# Ornithine cyclodeaminase family protein and a two-helix minibinder: a study in single mutations

The target is an ornithine cyclodeaminase family protein from Bacteria.

Target sequence: MGILACGVQGRSNLEALACVFDVQRVTAFDVYPEAAGRFAKEMAEVVGVEVEVVTKPRAAVVGMDLVVTSGPILKNPTPVIEADWLGAGAFASPGDFDSYWQRDALRQADKLATDDIGQMEYYREEGYFRNTPRAYADLGEIVAGKRPGRESDGERTICINLGIALDDIATAVLIYRRAVERGIGTRLRL

Starting binder: GSEEREEKLEKIMEAMEESSEPVVDVLEELEESDDDDSEEKIRELMADIIRLRAKFQVAFMIYFIN

Computed backbone of the complex, before any changes:
């Protein structure tokens, strides 16, 4: 698994993906080497696997089955991830729009999805995603079975995560349910 | 396949349940605590919510890549 940008989102995404994928090793890149160092030390404890710091972004992408990017969201990015870095059959989860991803790297995806097509097109109208292809589907369409997800082991798949309200609502519903089970929260509604 | 996807969905659902416990623990502490500790507990709450939310994102992605 490769991590580009070693902040809070990189940490939370690594933890979440390690719950369901057999992550055997992690490579971590950050433009600030000290942030990558702290990430590697702390996250090795959290996920129980070796985290290697790399000094070049290419080393966090090539040969990785899973790639997460979570740097600053930039309207006018200078993306560093080139075509052919993401391998056949690999999955990428950009949480920073297209800030790390060159046009030709995104075009190599057999399927490029996003969490909400409508919101992605809103950001495109605002000047984001200028070199990003239109999404194949959003996650709602895939979950509902309206469009297939990954269909073969060789497919490159990319899901651009915008951070939609659906994730926030789902999180809040679970928290609310657990609070009600303990008899808290409902008494505090004003 | 279908069985592999179901196994991953079960794992992430269990992880979401486990990650919800610290959030509710902090909420209960806030209901019972003095105001002096509230800022630190609110920061802890926000960190726990961020980790829980990431697991929901993975749950949706399992349908895409499996």
């Amino acid at each position: 698994m490769g991590i580009l940008a070693c902040g809070v989102q990189g940490r939370s995404n690594l933890e979440a993906l390690a719950c369901v994928f057999d992550v055997q090793r992690v490579t971590a890149f950050d433009v600030y080497p000290e942030a990558a160092g702290r990430f590697a030390k702390e996250m090795a404890e959290v996920v129980g696997v070796e985290v290697e710091v790399v000094t070049k972004p290419r080393a966090a992408v090539v040969g990785m089955d899973l790639v997460v990017t979570s740097g600053p969201i930039l309207k006018n990015p200078t993306p560093v991830i080139e075509a052919d870095w993401l391998g056949a059959g690999a999955f990428a989860s950009p949480g920073d729009f297209d800030s790390y991803w060159q046009r030709d790297a995104l075009r190599q995806a057999d399927k490029l999805a996003t969490d909400d097509i409508g919101q992605m097109e809103y950001y495109r109208e605002e000047g984001y995603f200028r070199n990003t292809p239109r999404a194949y589907a959003d996650l709602g369409e895939i979950v509902a079975g309206k469009r297939p997800g990954r269909e073969s082991d060789g497919e490159r798949t990319i899901c651009i995560n915008l951070g939609i309200a659906l994730d926030d609502i789902a999180t809040a519903v679970l928290i609310y349910r657990r609070a009600v089970e303990r008899g808290i929260g409902t008494r505090l509604r004003l | 396949g279908s069985e592999e996807r179901e196994e991953k969905l079960e794992k992430i659902m269990e992880a979401m349940e486990e990650s919800s416990e610290p959030v509710v623990d902090v909420l209960e502490e806030l209901e019972e605590s003095d105001d002096d500790d509230s800022e630190e507990k609110i920061r802890e709450l926000m960190a726990d919510i961020i980790r829980l939310r990431a697991k929901f994102q993975v749950a949706f992605m399992i349908y895409f890549i499996n």

All structures here, and all changes in binding, were computed by a predictive model; nothing was measured in the lab.

## Helix 1 and the chain end

The first mutant carried V24M. In the starting design, the first incumbent, binder Val24 sat on helix 1 and rested against target Arg178 and Arg182. The mutant was far less likely to bind, by the model, and the incumbent stayed. No reliable placement of the mutant on the target was predicted, so there were no new contacts to read. Methionine is also nonpolar but longer than valine, so size may have mattered here, though the model doesn't show how.

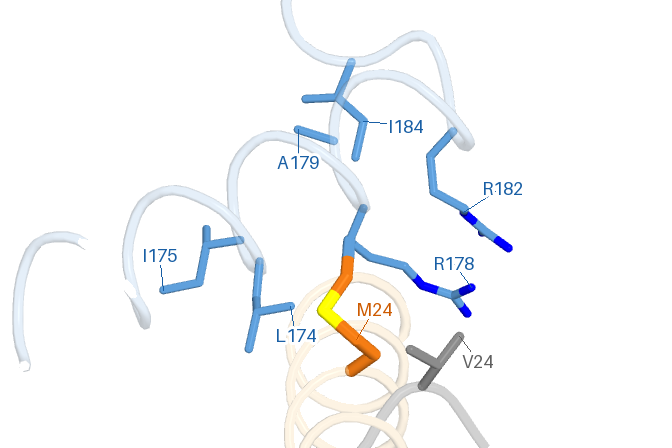
Close-up of V24M, with the old side chain in gray, the new one in orange and target residues, including Arg178 and Arg182, in blue. Dashes in these pictures mark polar contacts in a single prediction; some don't hold up in repeat predictions, and the text doesn't count them.

The next mutation was N66V, at the last residue of the binder. Asn66 lay in a loop and made only slight contact with target Phe21. The mutant ranked better than the incumbent and replaced it, so Val66 was carried forward. Val66 now sat firmly against Phe21, and binder Lys8 gained a hydrogen bond to the backbone of target Val20. A likely reason is that a nonpolar side chain suits an aromatic neighbor better than a polar amide does.

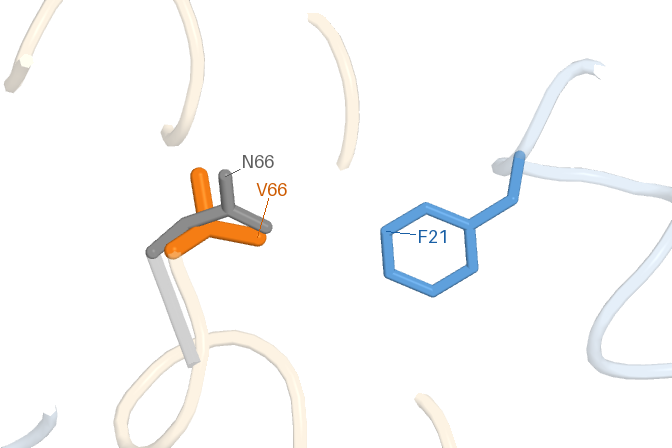
Close-up of N66V beside target Phe21.

L27R came next, again on helix 1. Leu27 had only loose contact with target Ile175 and Ile184. The mutant was expected to hurt binding badly, and the incumbent was kept. Arg27 found no steady partner on the target, and the whole binder shifted in the model. Binder Phe60 gained contacts with Thr114 and Leu139, but Ala15 lost Cys19, Glu17 lost its salt bridge with Arg178, and Ser20 lost Leu174. Placing a positive charge near two isoleucines, with no acidic partner, probably cost more than the new contacts returned.

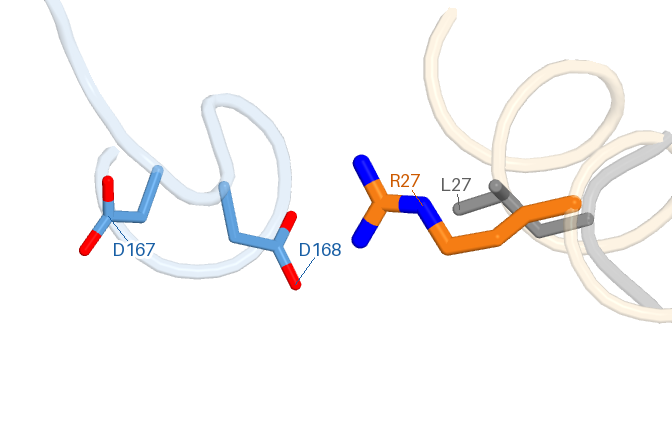
Close-up of L27R, with the old binder laid onto the new pose and target Asp167 and Asp168 drawn.

## Acidic and nonpolar positions of helix 1

The mutation E31D shortened an acidic side chain. Glu31 touched target Ile184 and made a hydrogen bond to the backbone of target Gly185. In the prediction the mutant came out level with the incumbent, which was retained. Asp31 kept the hydrogen bond but lost the contact with Ile184. The two residues carry the same charge, which may be why so little changed.

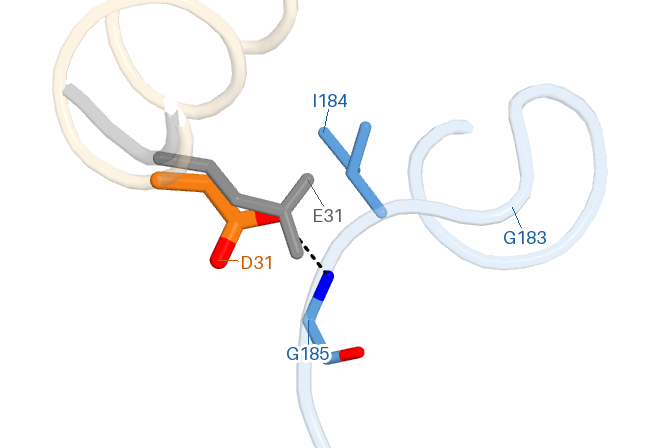
Close-up of E31D near target Gly183, Ile184 and Gly185.

E21D made the same kind of change closer to the middle of the helix. Glu21 formed salt bridges with target Arg178 and Arg182. Again the mutant ranked about even with the incumbent, and Glu21 stayed. Asp21 held its salt bridge with Arg178 but no longer reached Arg182, as might be expected of a shorter acid. By the model, one of the two pairings seemed to be enough.

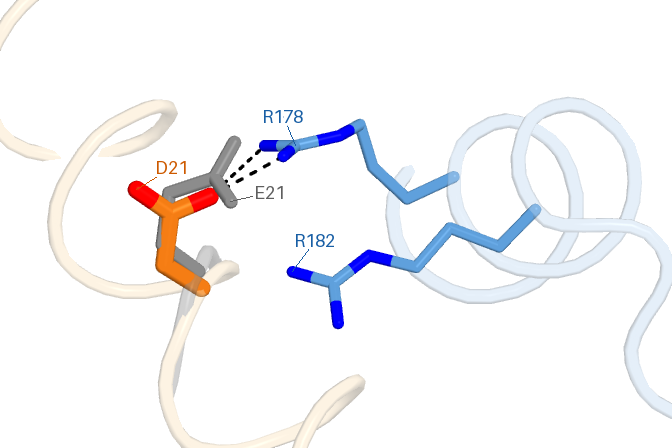
Close-up of E21D with target Arg178 and Arg182.

In V23Y, a small nonpolar residue became a large aromatic one. Val23 lay against target Ile175. The mutant was less likely to bind, by the model, and was set aside. Tyr23 still touched Ile175, so the change showed up elsewhere: Glu17 lost its salt bridge with Arg178, Ser20 lost Leu174, and Glu31 lost its hydrogen bond to Gly185. Contacts gained by binder Arg5, Lys11 and Val24 did not make up for this. The added bulk may have disturbed the fit of the surrounding helix.

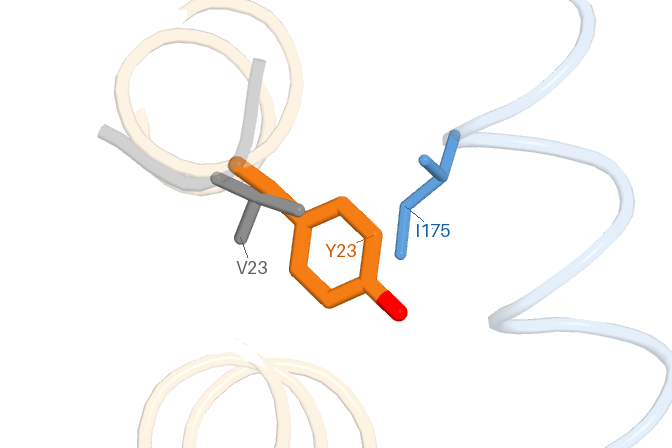
Close-up of V23Y against target Ile175.

I12W also enlarged a nonpolar side chain, this time near the start of helix 1. Ile12 sat against target Val20. The mutant ranked worse than the incumbent, which was kept. Trp12 made only faint contact with Val20. Lys8 lost its hydrogen bond to the Val20 backbone, and Phe56 on helix 2 lost Thr171 and Leu174, while Arg5, Val58 and Phe60 each gained a contact. Tryptophan was probably too large to settle where isoleucine had fitted.

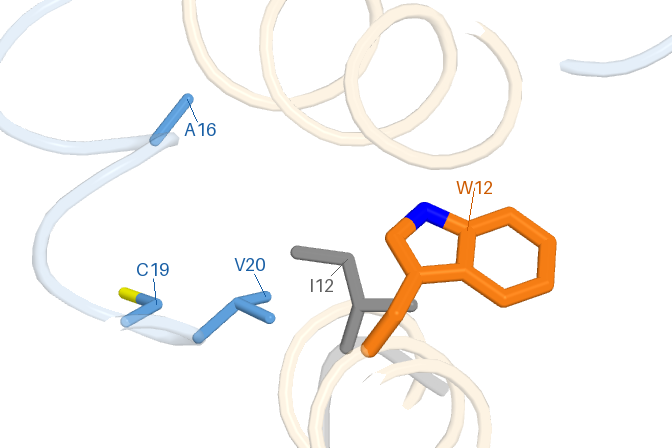
Close-up of I12W near target Ala16, Cys19 and Val20.

## Helix 2 and its neighbor Lys8

A59R placed a long, charged side chain on helix 2. Ala59 had no steady contact with the target. The mutant was expected neither to help nor to hurt, and the incumbent stayed. Arg59 made no steady contact either. Some neighbors exchanged partners: Arg5 gained a hydrogen bond to the backbone of target Arg150, while Lys55 lost its salt bridge with target Glu15. A side chain that does not meet the target would be expected to have little direct effect.

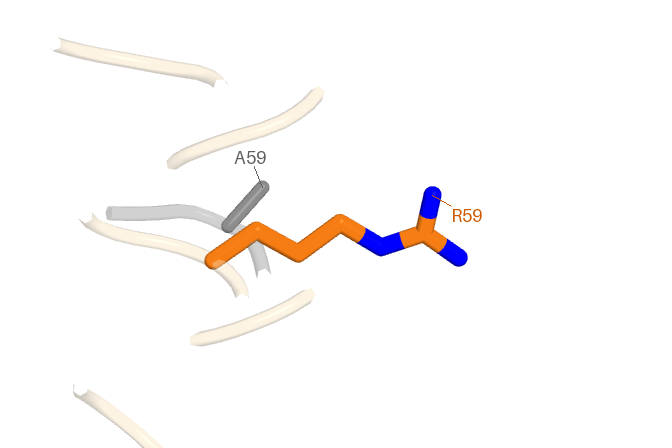
Close-up of A59R, where no target residue is close enough to be drawn.

M61W enlarged a residue that was already in contact with the target. Met61 lay against target Phe91, Ser93 and Cys159. The mutant was predicted to bind about as well as the incumbent, so Met61 remained. Trp61 kept all three partners, added Leu17 and Asn161, and formed a hydrogen bond with Asn161. Meanwhile, Lys8 lost its contact with Val20 and Gln57 lost Asn161. These losses may have offset the gains of the larger side chain.

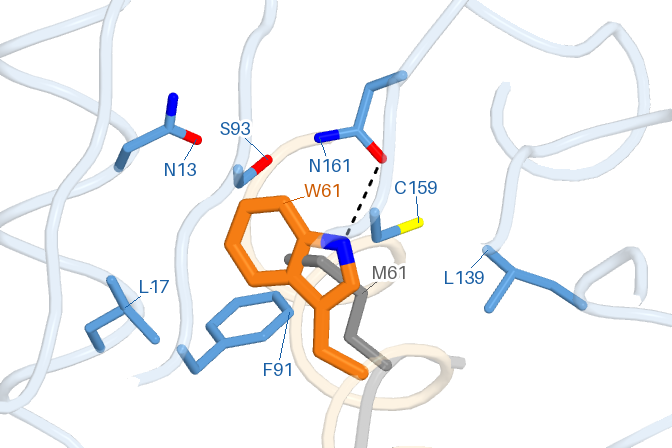
Close-up of M61W among target residues including Leu17, Phe91, Ser93, Cys159 and Asn161.

K8N returned to helix 1, at a residue near the binder's chain end. Lys8 made a hydrogen bond to the backbone of target Val20 and touched both Val20 and Phe21. The mutant came out far behind in the prediction, and Lys8 was kept. Asn8 still touched Val20 and Phe21, but the hydrogen bond was gone. Asparagine is shorter and uncharged, which may explain that loss. The contacts alone do not account for so large a drop, especially as Phe60 gained several partners.

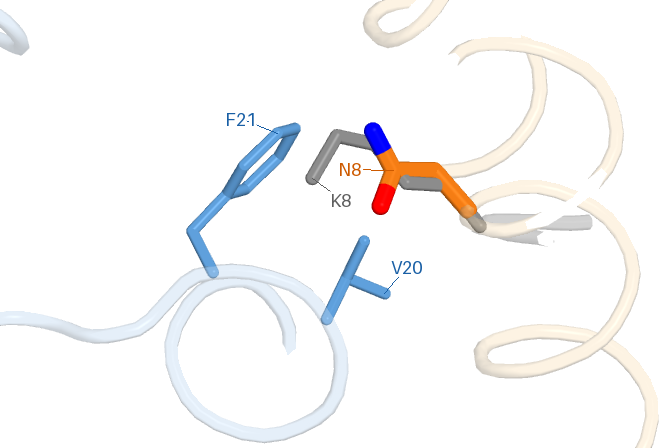
Close-up of K8N with target Val20 and Phe21.

F64L trimmed a large aromatic residue on helix 2. Phe64 touched a broad set of target residues, among them Phe91, Lys111, Ala113, Ile142, Gly149, Thr157 and Cys159, and its backbone bonded with that of Arg150. The mutant ranked about the same as the incumbent, which went forward unchanged. Leu64 gave up Lys111, Gly149 and Ile158 but kept the other partners named, and its backbone bonded to Arg150 and Thr157. Leucine is smaller but still nonpolar, which probably preserved the core of the contact.

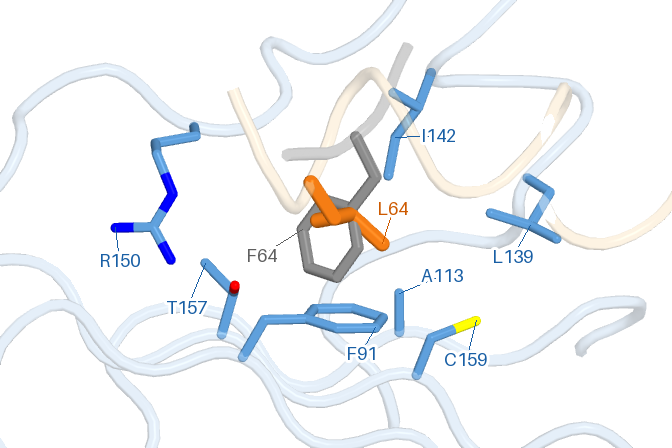
Close-up of F64L with target residues including Phe91, Ala113, Ile142 and Cys159.

Q57L exchanged a polar side chain for a nonpolar one of similar size. Gln57 rested against target Asn161. The mutant was much less likely to bind, by the model, and Gln57 stayed. No trustworthy pose was predicted, so the contacts cannot explain the result. One possible reason is that leucine cannot offer the polar interactions that glutamine can.

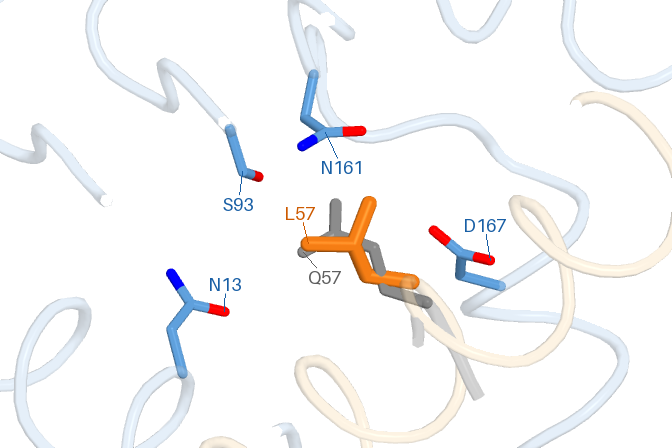
Close-up of Q57L, with the variant laid onto the earlier design's pose near target Asn13, Ser93, Asn161 and Asp167.

R53L removed a positive charge. Arg53 made a salt bridge with target Asp168, a hydrogen bond to the backbone of Ile164, and contact with Asp167. Even so, the mutant ranked level with the incumbent, which was retained. Leu53 touched Asp167 and Thr171 instead. The nonpolar contact with Thr171 may have partly repaid the lost charge pairing.

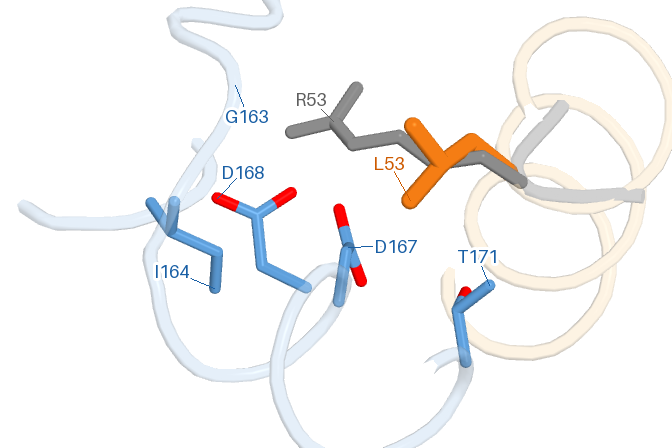
Close-up of R53L near target Gly163, Ile164, Asp167, Asp168 and Thr171.

K8H tested Lys8 a second time. The lysine still had its hydrogen bond to the Val20 backbone and its contacts with Val20 and Phe21. The mutant was expected to hurt binding, though not as severely as K8N, and was not adopted. His8 kept both side-chain contacts but lost the hydrogen bond, just as asparagine had. Ser20 also lost its hydrogen bond to target Arg178. Histidine is shorter than lysine, so reach is a plausible common cause.

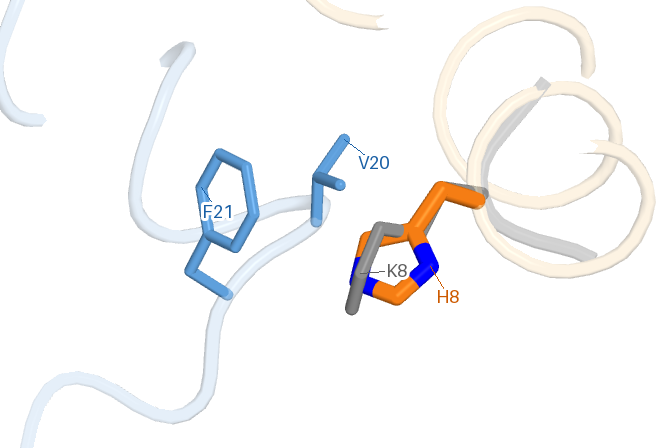
Close-up of K8H with target Val20 and Phe21.

## Helix 2, from Ala47 to Phe60

R51L removed another positive charge from helix 2. Arg51 formed a salt bridge with target Glu15. The mutant came out ahead in the prediction and became the new incumbent, now carrying N66V/R51L. Leu51 still touched Glu15, without the charge pairing. Arg5 gained its hydrogen bond to the Arg150 backbone and Lys11 gained Val20, while Lys55 lost its salt bridge with Glu15 and Arg53 lost its hydrogen bond to Ile164. These mixed changes do not clearly explain the gain; they show only that the salt bridge was dispensable in the model.

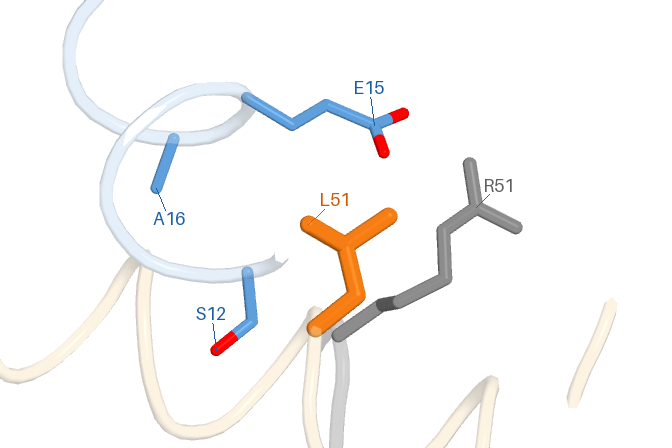
Close-up of R51L near target Ser12, Glu15 and Ala16.

F60E put an acid in place of an aromatic residue. Phe60 touched target Thr114, Asp138, Leu139, Ile142 and Cys159. The mutant ranked worse, and the incumbent was kept. Of those partners, Glu60 held only Leu139, and it lay close to the like charge of Asp167. Gln57 also lost a hydrogen bond to Asp167. A negative charge is probably a poor match for a largely nonpolar patch with an acid nearby.

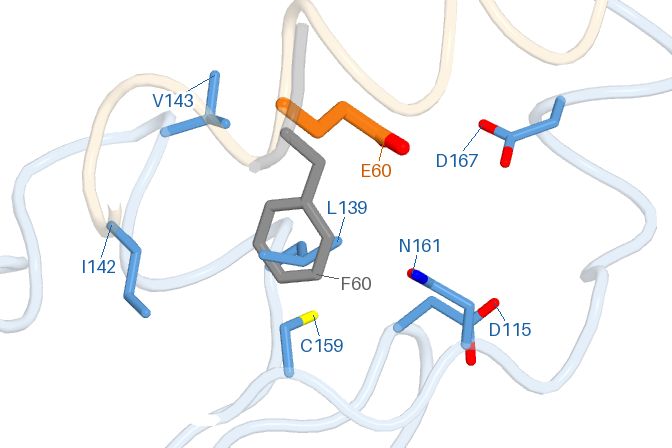
Close-up of F60E with target residues including Leu139, Ile142, Cys159 and Asp167.

R53K revisited Arg53 but kept its charge. Arg53 now made a hydrogen bond to the backbone of target Gly163, touched Gly163 and Asp167, and formed a salt bridge with Asp168. The mutant was about as likely to bind as the incumbent, by the model, and Arg53 stayed. Lys53 kept the salt bridge and touched Thr171, but lost the hydrogen bond. The shared positive charge may account for the small effect, although R53L had also come out even without it.

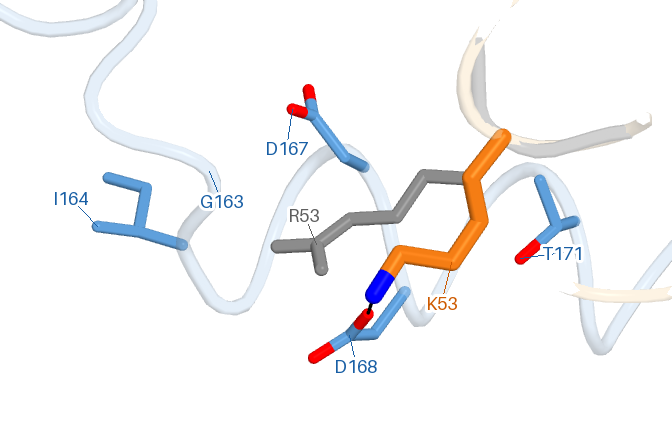
Close-up of R53K near target Gly163, Ile164, Asp167, Asp168 and Thr171.

A47L enlarged a small residue near the start of helix 2. Ala47 had no steady contact with the target. The mutant neither gained nor lost ground in the prediction, and the incumbent remained. Leu47 reached target Val8, and Glu17 gained a salt bridge with target Arg177. A new nonpolar contact is reasonable chemistry, but here it brought no clear predicted benefit.

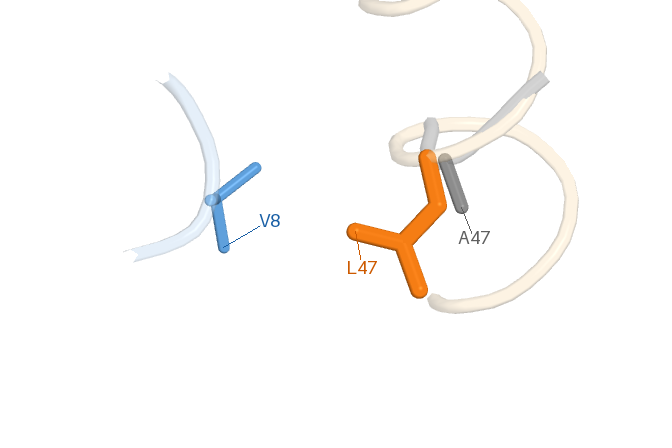
Close-up of A47L with target Val8.

## The resulting design

The overall best design was the starting binder with N66V/R51L. It ranked far better than the start, and its interface was predicted with confidence.

Final binder: GSEEREEKLEKIMEAMEESSEPVVDVLEELEESDDDDSEEKIRELMADIILLRAKFQVAFMIYFIV

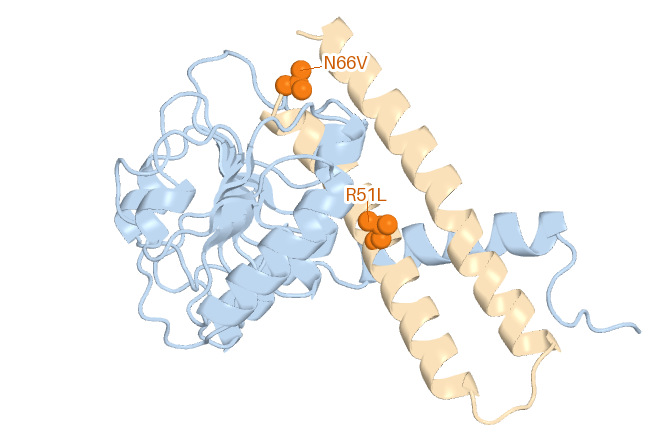
The whole final complex, with the target in pale blue, the binder in pale orange and the side chains that differ from the start shown as orange spheres.

## What this target wants from a binder

The predictions favor a nonpolar residue at the chain end, where Val66 meets target Phe21, and a lysine at position 8. Both replacements for Lys8 lost its hydrogen bond to the Val20 backbone, and both ranked worse.

Along helix 1, they favor compact nonpolar residues at positions 12, 23 and 24, and leucine rather than arginine at 27. Acids at 21 and 31 suit the target's arginines and the Gly185 backbone. Aspartate served about as well as glutamate at each, but no mutant removed the charge, so its value remains untested.

On helix 2, the predictions favor an aromatic residue over an acid at 60, and glutamine over leucine at 57. Position 64 accepted phenylalanine or leucine, and position 61 methionine or tryptophan. Position 53 tolerated arginine, lysine or leucine, while leucine was preferred to arginine at 51. A salt bridge seen in a model is therefore not always worth keeping.

What to avoid, by the same predictions, is extra bulk at 12 and 23, a charge without a partner at 27, and a negative charge near target Asp167. Contact gains alone are a weak guide: Trp61 and Leu47 both added contacts without ranking better.